# Mutating an antibody Fv against a Capnocytophaga virulence protein

The target was a virulence protein from Capnocytophaga, or possibly one domain of it: MFAVSFDFSISDLKEYYGDPYHKAYFDMRNIMVKYGFVWIQGSTYVTRNEDMSVLFDLFKELSQTEWVSKSIRDIRAFEMKNWSNFTRQVRNE

The starting Fv had a heavy chain (HC) and a light chain (LC), each numbered sequentially: VH: EVKLVESGGGLVKPGGSLKLSCAASGFTIDDKLMSWVRQTADKRLEWVASIIILNRITYSGSVKGRFTISRDIARNILYLQMSSLRSEDTAMYYCAREDPLLMALKYWGQGTLVTVSA VL: DVVVTQTPLSLPVSLGDQASISCRSSQSLLEGEGFYSNEWYLQKPGQSPKLLIYKDTERASGVPDRFSGSGSGTDFTLKISRVEAEDLGVYYCFQKRGDLRTFGGGTKLEIK

Predicted starting complex, target first:
């Protein structure tokens, strides 16, 4: 399973995407969904697709989308083999 | 065809417990944001809880600590375990699913009625 | 604490009239980072709520073009340009802000 997490520069979004800059997060989600990614929280998306070509195809489209390429501050991908939800444990529940 | 069917509502005394079920068909619930929404007798709608992939769960403040959302992916069923029930929990409980592209609750069940009364 | 106020609570109309429903929040949806949206739902008597408008202004599939959503920040409006009998029911706005999800109090659209 792959995850992608990103961070935009808000000042760059205002310049290269425009106002209201919050709509950029809708447009980014539409791109992520096209490549089989599911929003989980914040700017983190995951896919159960195990074929690494999905990451290359996604990042190719993002790099070709001018407002994304000019506004992205950080974007990372990683593979998850195992996961757990520790919310109850951290909350002492 | 996407279909959601709630069940498990009924009459319960204050402080009691009840478990609601929502049988889903036409999709798998693993990668969709599933929600419970309730409607009180005055027709007010209230979001209750949501769950999505990797068991990412959120609750409204009014039910946090008393209600537990969960799911059985193999059976394609969403659950709401309610405990420490109060009279203000009396409502029609709807199961709803967000559409990933719309980011909105496109699909709703028919609801199941929960009555909390002495 | 975000309060979502929907007005009017009751909106009597004649068929063919224009109707306008307001949804106002105590805090702007444009504050901060992340996903924020205002949505509109219609609940007809004896039915579950049905999505009308998503992403502030977009009509859901099958929703007639006489419905329009507008607004941003704190103020959102649903307009019906020519009310038909099938439009009667209770309208709700629904606002998402981070993990917070809040319905407006509802507006009953009814015949004079």
């Amino acid at each position: 399973m792959f995850a992608v997490s990103f961070d935009f520069s808000i000042s760059d979004l205002k310049e290269y995407y425009g106002d209201p800059y919050h709509k950029a997060y809708f447009d980014m989600r539409n791109i992520m969904v096209k490549y089989g990614f599911v929003w989980i929280q914040g700017s983190t998306y995951v896919t159960r697709n195990e074929d690494m070509s999905v990451l290359f195809d996604l990042f190719k489209e993002l790099s070709q989308t001018e407002w994304v390429s000019k506004s992205i501050r950080d974007i990372r991908a990683f593979e998850m083999k195992n996961w757990s939800n520790f919310t109850r444990q951290v909350r002492n529940e | 065809e996407v279909k959601l069917v709630e069940s498990g509502g009924g009459l319960v005394k204050p402080g009691g417990s009840l478990k609601l079920s929502c049988a889903a068909s036409g999709f798998t619930i693993d990668d969709k944001l599933m929600s419970w929404v309730r409607q009180t007798a005055d027709k007010r709608l209230e979001w209750v809880a949501s769950i999505i992939i990797l068991n990412r769960i959120t609750y409204s403040g009014s039910v946090k600590g008393r209600f537990t959302i969960s799911r059985d992916i193999a059976r394609n069923i969403l659950y709401l375990q309610m405990s420490s029930l109060r009279s203000e929990d009396t409502a029609m409980y709807y199961c709803a699913r967000e559409d990933p592209l719309l980011m909105a609750l496109k699909y709703w069940g028919q609801g199941t009625l929960v009555t909390v009364s002495a | 604490d975000v309060v979502v106020t929907q007005t009017p609570l009751s909106l009597p109309v004649s068929l063919g009239d224009q109707a306008s429903i307001s949804c106002r929040s105590s805090q702007s949806l444009l504050e901060g980072e992340g996903f924020y949206s205002n949505e509109w739902y219609l609940q007809k008597p004896g039915q579950s709520p049905k999505l009308l408008i998503y992403k502030d202004t977009e009509r859901a599939s099958g929703v007639p073009d006489r419905f329009s959503g507008s607004g941003s920040g704190t103020d959102f409006t649903l307009k019906i340009s020519r009310v038909e009998a099938e439009d009667l029911g209770v309208y709700y706005c629904f606002q998402k802000r981070g993990d917070l999800r809040t319905f407006g109090g509802g507006t009953k659209l009814e015949i004079k």

All structures and binding effects described here were computed, not measured.

## 1. LC L30D

LC Leu30, in CDR-L1, lay against target Pro20 and His22. Changing it to aspartate greatly reduced predicted binding relative to the starting design, which served as the first reference. The mutant could not be placed reliably on the target. A carboxylate was probably a poor substitute for leucine beside the nonpolar proline ring.

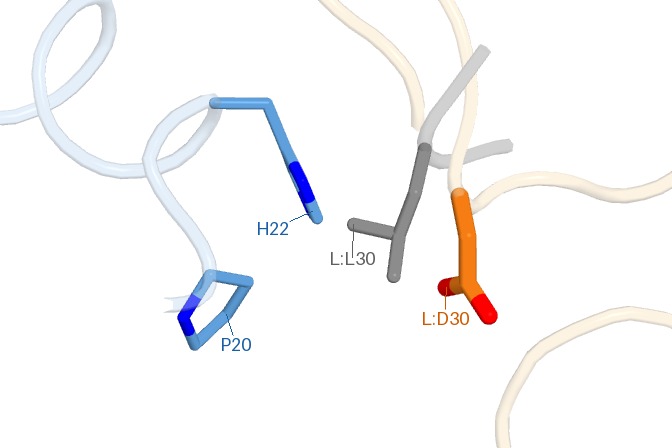
LC L30D beside target Pro20 and His22, with the old side chain gray, the new one orange and target residues blue. These views use one predicted model apiece and draw its polar contacts as dashes; the description keeps to bonds found in a majority of the models.

## 2. LC G34K and LC F35W

In CDR-L1, LC Gly34 grazed target His22 and Tyr25, while LC Phe35 rested on target Phe26. With lysine and tryptophan in their places, the mutant ranked far lower than the reference. No dependable complex emerged. Both mutations added bulk and may have crowded the target helix, but their effects could not be separated.

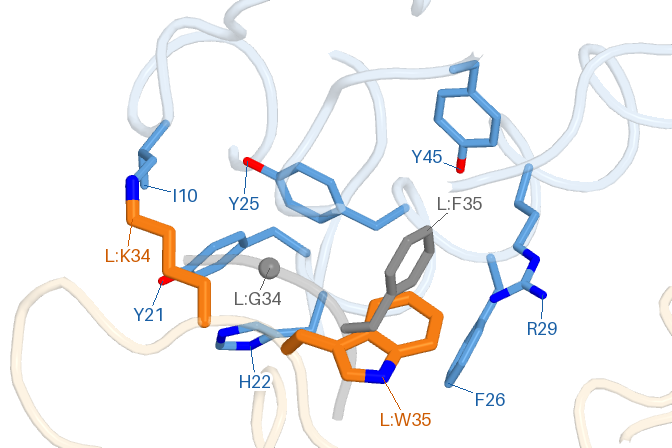
LC G34K and F35W laid onto the reference pose, near target His22, Tyr25 and Phe26.

## 3. HC L101W and LC S37A

This mutant enlarged HC Leu101, a CDR-H3 residue touching target Val33, and removed the hydroxyl of LC Ser37, a CDR-L1 residue touching target Phe26. By the model, it was much less likely to bind. Its position on the target was uncertain, so the contacts could not show whether one mutation or the combination was responsible.

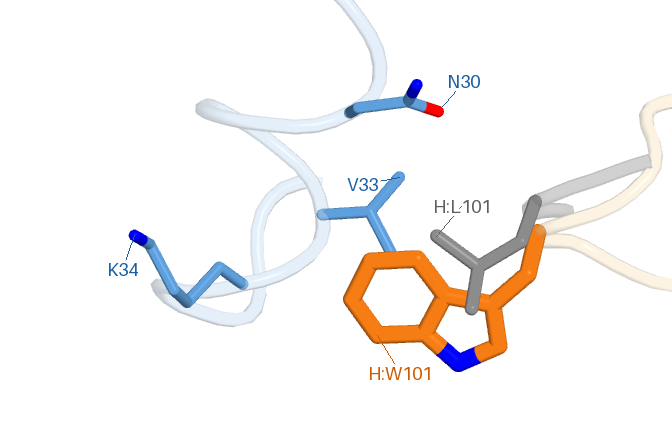
HC L101W laid onto the reference pose, near target Asn30, Val33 and Lys34.

## 4. HC N55V and LC F35L

HC Asn55, in CDR-H2, contacted target Trp83 and hydrogen-bonded through its backbone to target Asn85. It became valine, while LC Phe35, against target Phe26, became leucine. The modelled interaction got much weaker, and no reliable arrangement was found. Branched valine may have strained the HC loop, or leucine may have failed to replace the packing between aromatic rings.

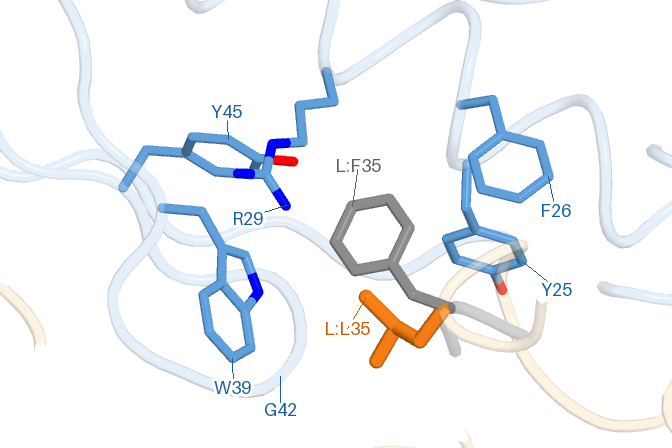
LC F35L laid onto the reference pose, near target Tyr25, Phe26 and Trp39.

## 5. LC Y36H

LC Tyr36, in CDR-L1, leaned on target His22. Histidine at this position left the mutant far lower in rank, without a trustworthy binding geometry. The smaller, more polar ring probably could not reproduce the reach and packing surface of tyrosine.

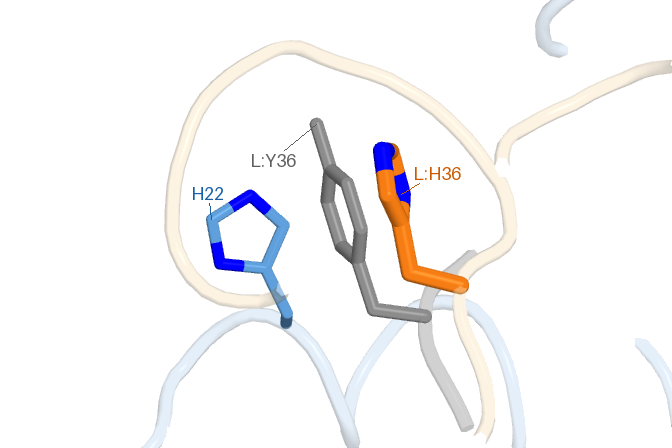
LC Y36H beside target His22.

## 6. LC E31D

LC Glu31, in CDR-L1, had no persistent contact with the target. Aspartate kept its charge while shortening the side chain by a methylene group. Predicted binding was improved, and this mutant became the reference.

LC Asp31 also lacked a lasting contact, but the interface changed elsewhere. HC Leu33 now met target Trp39, LC Tyr36 hydrogen-bonded to target His22, and LC Asp56 reached target Phe26. In exchange, HC Pro100 left target Val33, LC Leu30 left target His22, and LC Gly32 lost its backbone hydrogen bond to target Tyr21. The benefit therefore seemed indirect, perhaps reflecting how the loop settled.

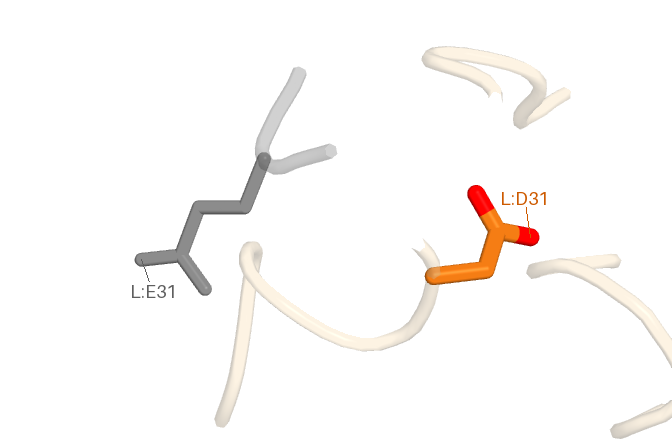
LC E31D with the old binder laid onto the new pose and no target residue near enough to draw.

## 7. LC E33P

In the new reference, LC Glu33 of CDR-L1 touched target Gly42 and made a backbone hydrogen bond to target Tyr25. Substituting proline sharply reduced predicted binding. LC Pro33 only brushed target Ile10 and Tyr25. Hydrogen bonds from HC Pro100 to target Arg29 and from LC Tyr36 to target His22 also disappeared, as did the LC Asp56 contact with target Phe26. Proline lacks an amide hydrogen and restricts the backbone, so it plausibly distorted the loop.

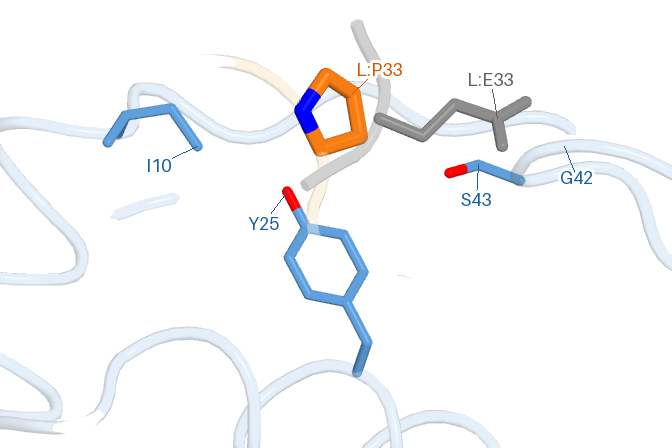
LC E33P near target Ile10, Tyr25 and Gly42.

## 8. HC I53T

HC Ile53, in CDR-H2, nestled among target Val38, Ile40, Val46 and Arg48. The threonine mutant was far less likely to bind, by the model, and had no well-defined placement. Threonine retains the branching of isoleucine but is smaller and carries a hydroxyl, which probably suited this largely hydrophobic strand surface poorly.

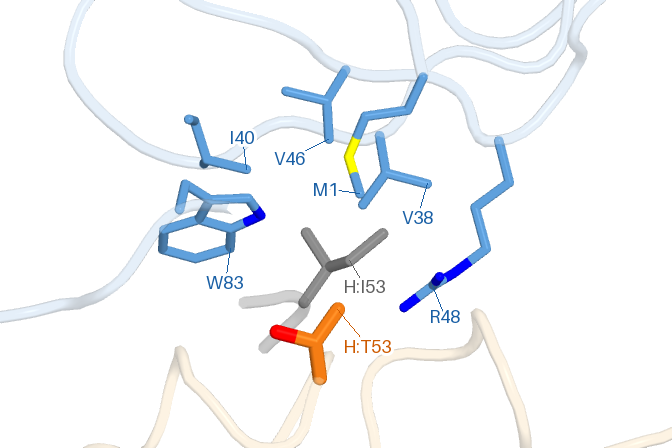
HC I53T among target Val38, Ile40, Val46 and Arg48.

## 9. HC L54F and HC N55R

HC Leu54, in CDR-H2, contacted target Met1, Ile40, Met80 and Trp83, while the HC Asn55 backbone bonded to target Asn85. Replacing them with phenylalanine and arginine made the modelled interaction much weaker. HC Phe54 exchanged target Met80 for Val38 and Val46, and HC Arg55 scarcely reached target Asn85. The lost hydrogen bond, the positive charge or the rigid ring could each have contributed.

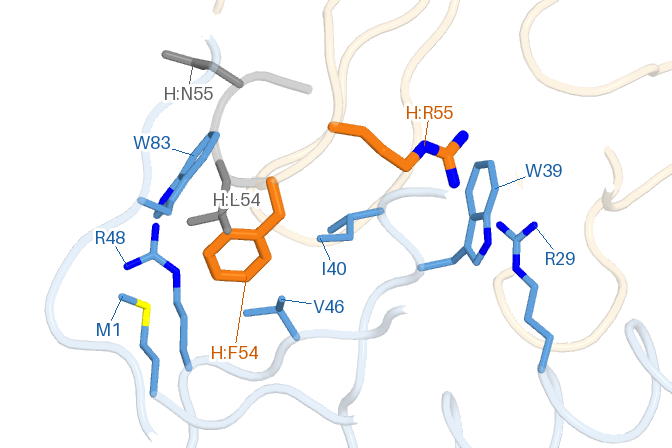
HC L54F and N55R near target Met1, Ile40, Val46 and Trp83.

## 10. HC N55D and HC L101W

Aspartate replaced HC Asn55, the backbone partner of target Asn85, and tryptophan replaced HC Leu101, which touched target Val33. The mutant ranked higher and became the reference, carrying both mutations forward with LC E31D.

HC Asp55 preserved the backbone bond. HC Trp101 covered target Asn30 as well as Val33, and its backbone hydrogen-bonded to that asparagine. HC Pro100 regained target Val33, although target Arg29 lost its hydrogen bond with that proline and its salt bridge with HC Glu98.

The broad indole may have fitted the helix surface better, while aspartate kept the shape of asparagine, but neither could be credited alone. The poor result with HC L101W in mutant 3 suggested that its effect depended on context, or that LC S37A had been costly.

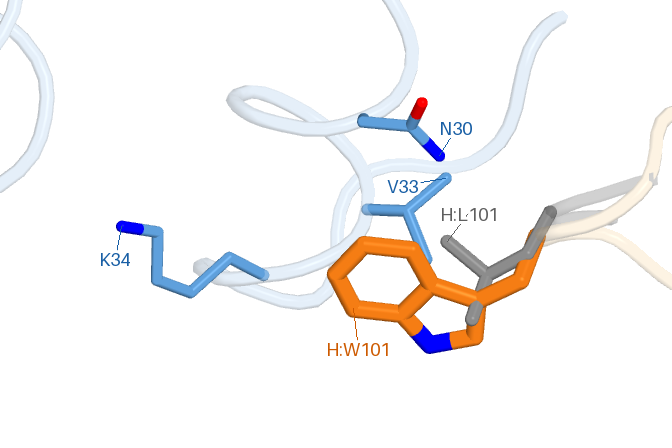
HC L101W beside target Asn30, Val33 and Lys34.

## 11. HC D30M and LC G32T

HC Asp30, in CDR-H1, formed a salt bridge with target Arg48, and LC Gly32, in CDR-L1, skimmed target Ile10 and Tyr21. When they became methionine and threonine, predicted binding was greatly reduced. HC Met30 still lay against target Arg48, and LC Thr32 made a backbone hydrogen bond to target His22. These contacts apparently did not offset losing the charge pair, the flexibility of glycine, or both.

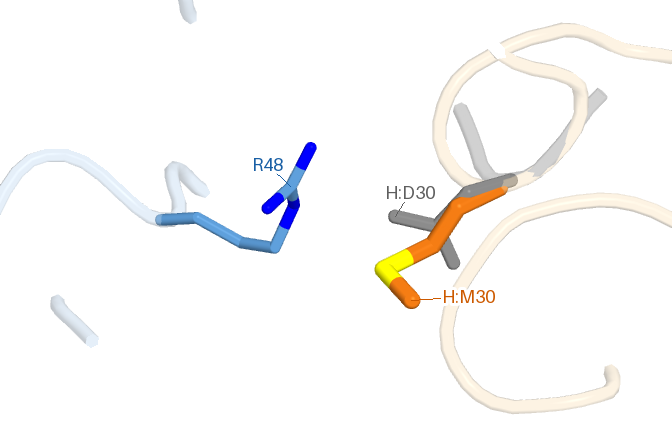
HC D30M beside target Arg48.

## 12. HC I52A and HC W101L

HC Ile52, a CDR-H2 residue against target Val38, was cut back to alanine, and HC Trp101, against target Asn30 and Val33, reverted to leucine. The modelled interaction got weaker. HC Ala52 had no consistent partner, and HC Leu101 retained only target Val33. Both mutations removed packing surface, so either could have explained the decline.

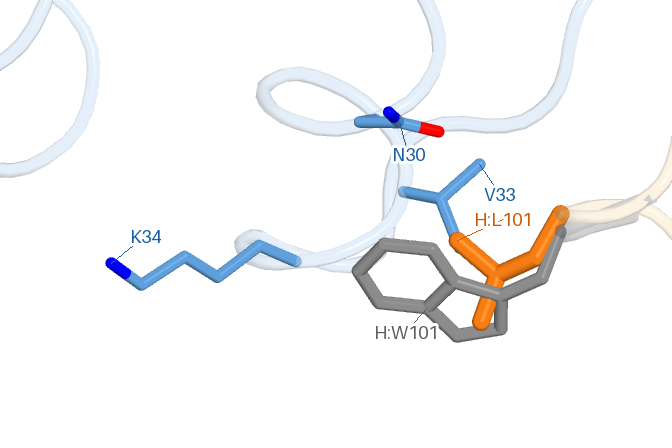
HC W101L near target Asn30, Val33 and Lys34.

## 13. HC D31W

HC Asp31, in CDR-H1, made only glancing contact with target Val38. With tryptophan there, the Fv was less likely to bind, by the model. Yet HC Trp31 spread across target Met1, Val38, Val46, Thr47 and Arg48, so the contacts did not explain the result. Removing a negative charge near that arginine was one possible cost.

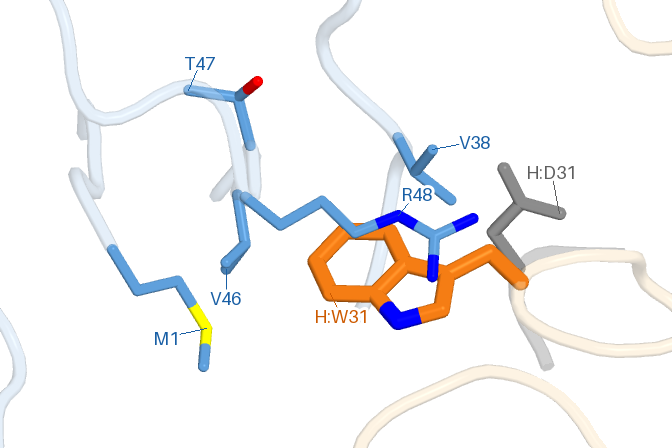
HC D31W among target Met1, Val38, Val46, Thr47 and Arg48.

## 14. HC I52W and LC Y36L

Tryptophan replaced HC Ile52 beside target Val38, and leucine replaced LC Tyr36, which both touched and hydrogen-bonded to target His22. This pair ranked far below the reference.

HC Trp52 lay against target Trp39 and bonded to its backbone, and HC Lys64 gained a salt bridge with target Glu93. However, LC Leu36 hardly reached target His22 and Phe26, LC Asp56 parted from target Phe26, and LC Ser72 left target Pro20. As in mutant 5, losing the tyrosine was a plausible cause, though the bulkier HC residue may also have mattered.

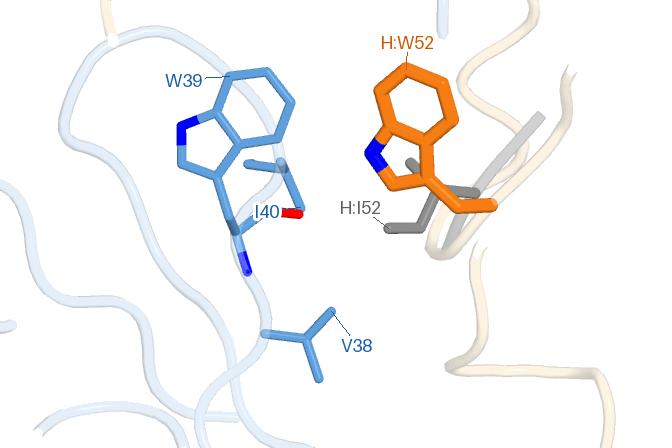
HC I52W near target Val38, Trp39 and Ile40.

## 15. HC L54M and LC S37F

HC Leu54, now among target Met1, Ile40, Val46 and Trp83, became methionine, while LC Ser37, against target Phe26, became phenylalanine. A large reduction in predicted binding followed.

Both positions kept their partners, HC Met54 added target Met80, and HC Arg56 and LC Phe35 reached target Trp39. However, hydrogen bonds from HC Trp101, LC Lys55 and LC Asp56 to target Asn30, Lys23 and His22, respectively, were lost. The new ring may have displaced the helix, although the methionine could not be excluded as a cause.

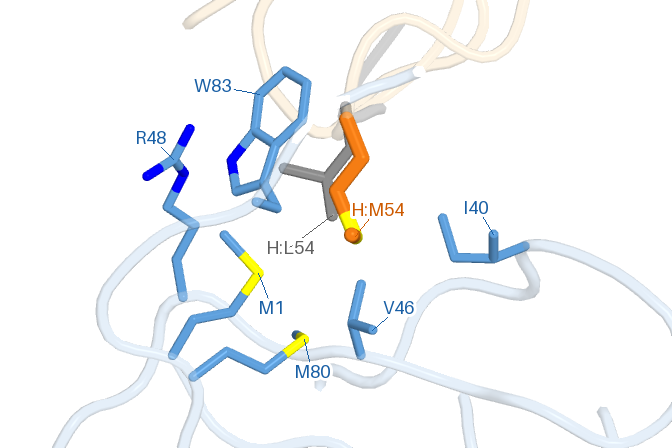
HC L54M among target Met1, Ile40, Val46, Met80 and Trp83.

## 16. HC E98H and LC Y36R

Histidine replaced HC Glu98 of CDR-H3, by now only loosely touching target Arg29, and arginine replaced LC Tyr36, the partner of target His22. The model made this mutant much less likely to bind and gave no convincing complex. A more positive surface may have been unfavorable near target Lys23 and Arg29, and the tyrosine ring was again missing.

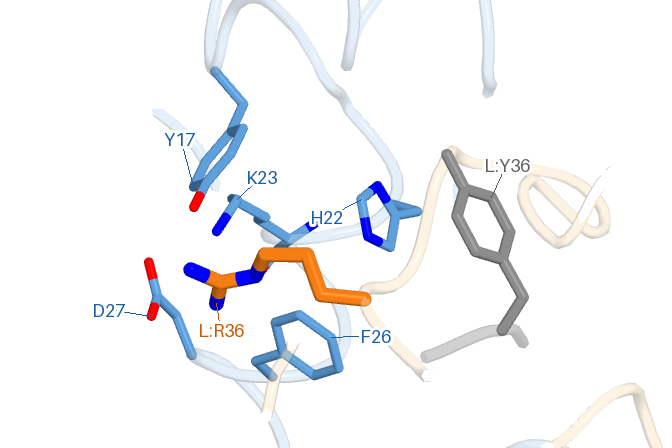
LC Y36R laid onto the reference pose, near target His22, Lys23 and Phe26.

## 17. LC D56V

LC Asp56, in CDR-L2, hydrogen-bonded to target His22 and rested against target Phe26. With valine, the modelled interaction became far weaker. LC Val56 held no stable contact, the Fv shifted, and hydrogen bonds from HC Trp101, LC Tyr36 and LC Lys55 to target Asn30, His22 and Lys23, respectively, broke. The carboxylate had probably helped to align this polar network, which a hydrocarbon side chain could not do.

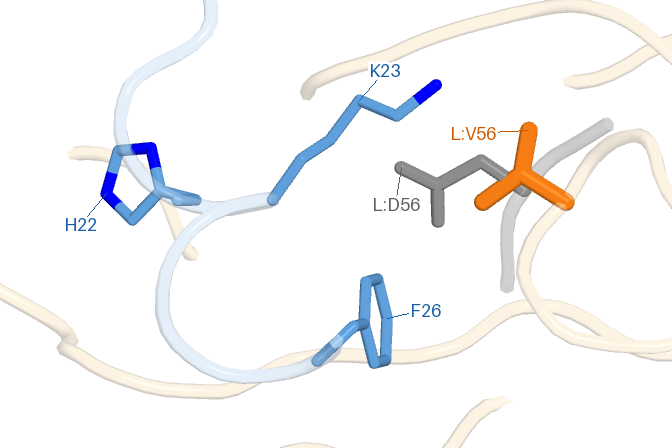
LC D56V near target His22, Lys23 and Phe26.

## The final design and the target's preferences

The best design was mutant 10, which carried LC E31D, HC N55D and HC L101W. It ranked far higher than the start, and its interface was predicted with confidence.

Final sequence: VH: EVKLVESGGGLVKPGGSLKLSCAASGFTIDDKLMSWVRQTADKRLEWVASIIILDRITYSGSVKGRFTISRDIARNILYLQMSSLRSEDTAMYYCAREDPWLMALKYWGQGTLVTVSA VL: DVVVTQTPLSLPVSLGDQASISCRSSQSLLDGEGFYSNEWYLQKPGQSPKLLIYKDTERASGVPDRFSGSGSGTDFTLKISRVEAEDLGVYYCFQKRGDLRTFGGGTKLEIK

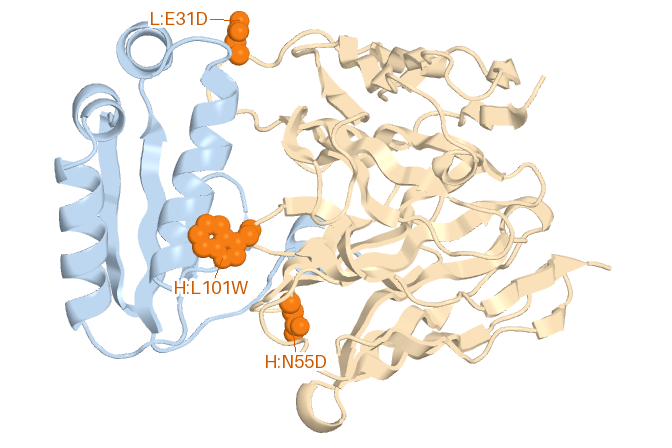
The whole final complex, with the target pale blue, the binder pale orange and side chains that differ from the start as orange spheres.

Against the target strands bearing Val38, Ile40 and Val46, the predictions favored medium-sized aliphatic side chains: HC Ile52, Ile53 and Leu54. Small acidic residues flanked them, with HC Asp30 pairing with target Arg48 and the HC Asp55 backbone bonding to target Asn85.

Along the target's helical surface, they favored aromatic packing supported by hydrogen bonds. HC Trp101, beneficial only as tested alongside HC Asp55, covered target Asn30 and Val33. HC Met103, LC Phe35, LC Lys55 and the small LC Ser37 surrounded target Phe26, while LC Tyr36 and Asp56 bonded to target His22. The shorter acid was preferred at LC position 31, which bonded to target Tyr21 in the final model.

Single mutations argued against threonine at HC 53, tryptophan at HC 31, aspartate at LC 30, proline at LC 33, histidine at LC 36 and valine at LC 56. Overall, the predictions favored keeping the hydrophobic CDR-H2 patch and the polar network around target His22 intact over simply adding contacts.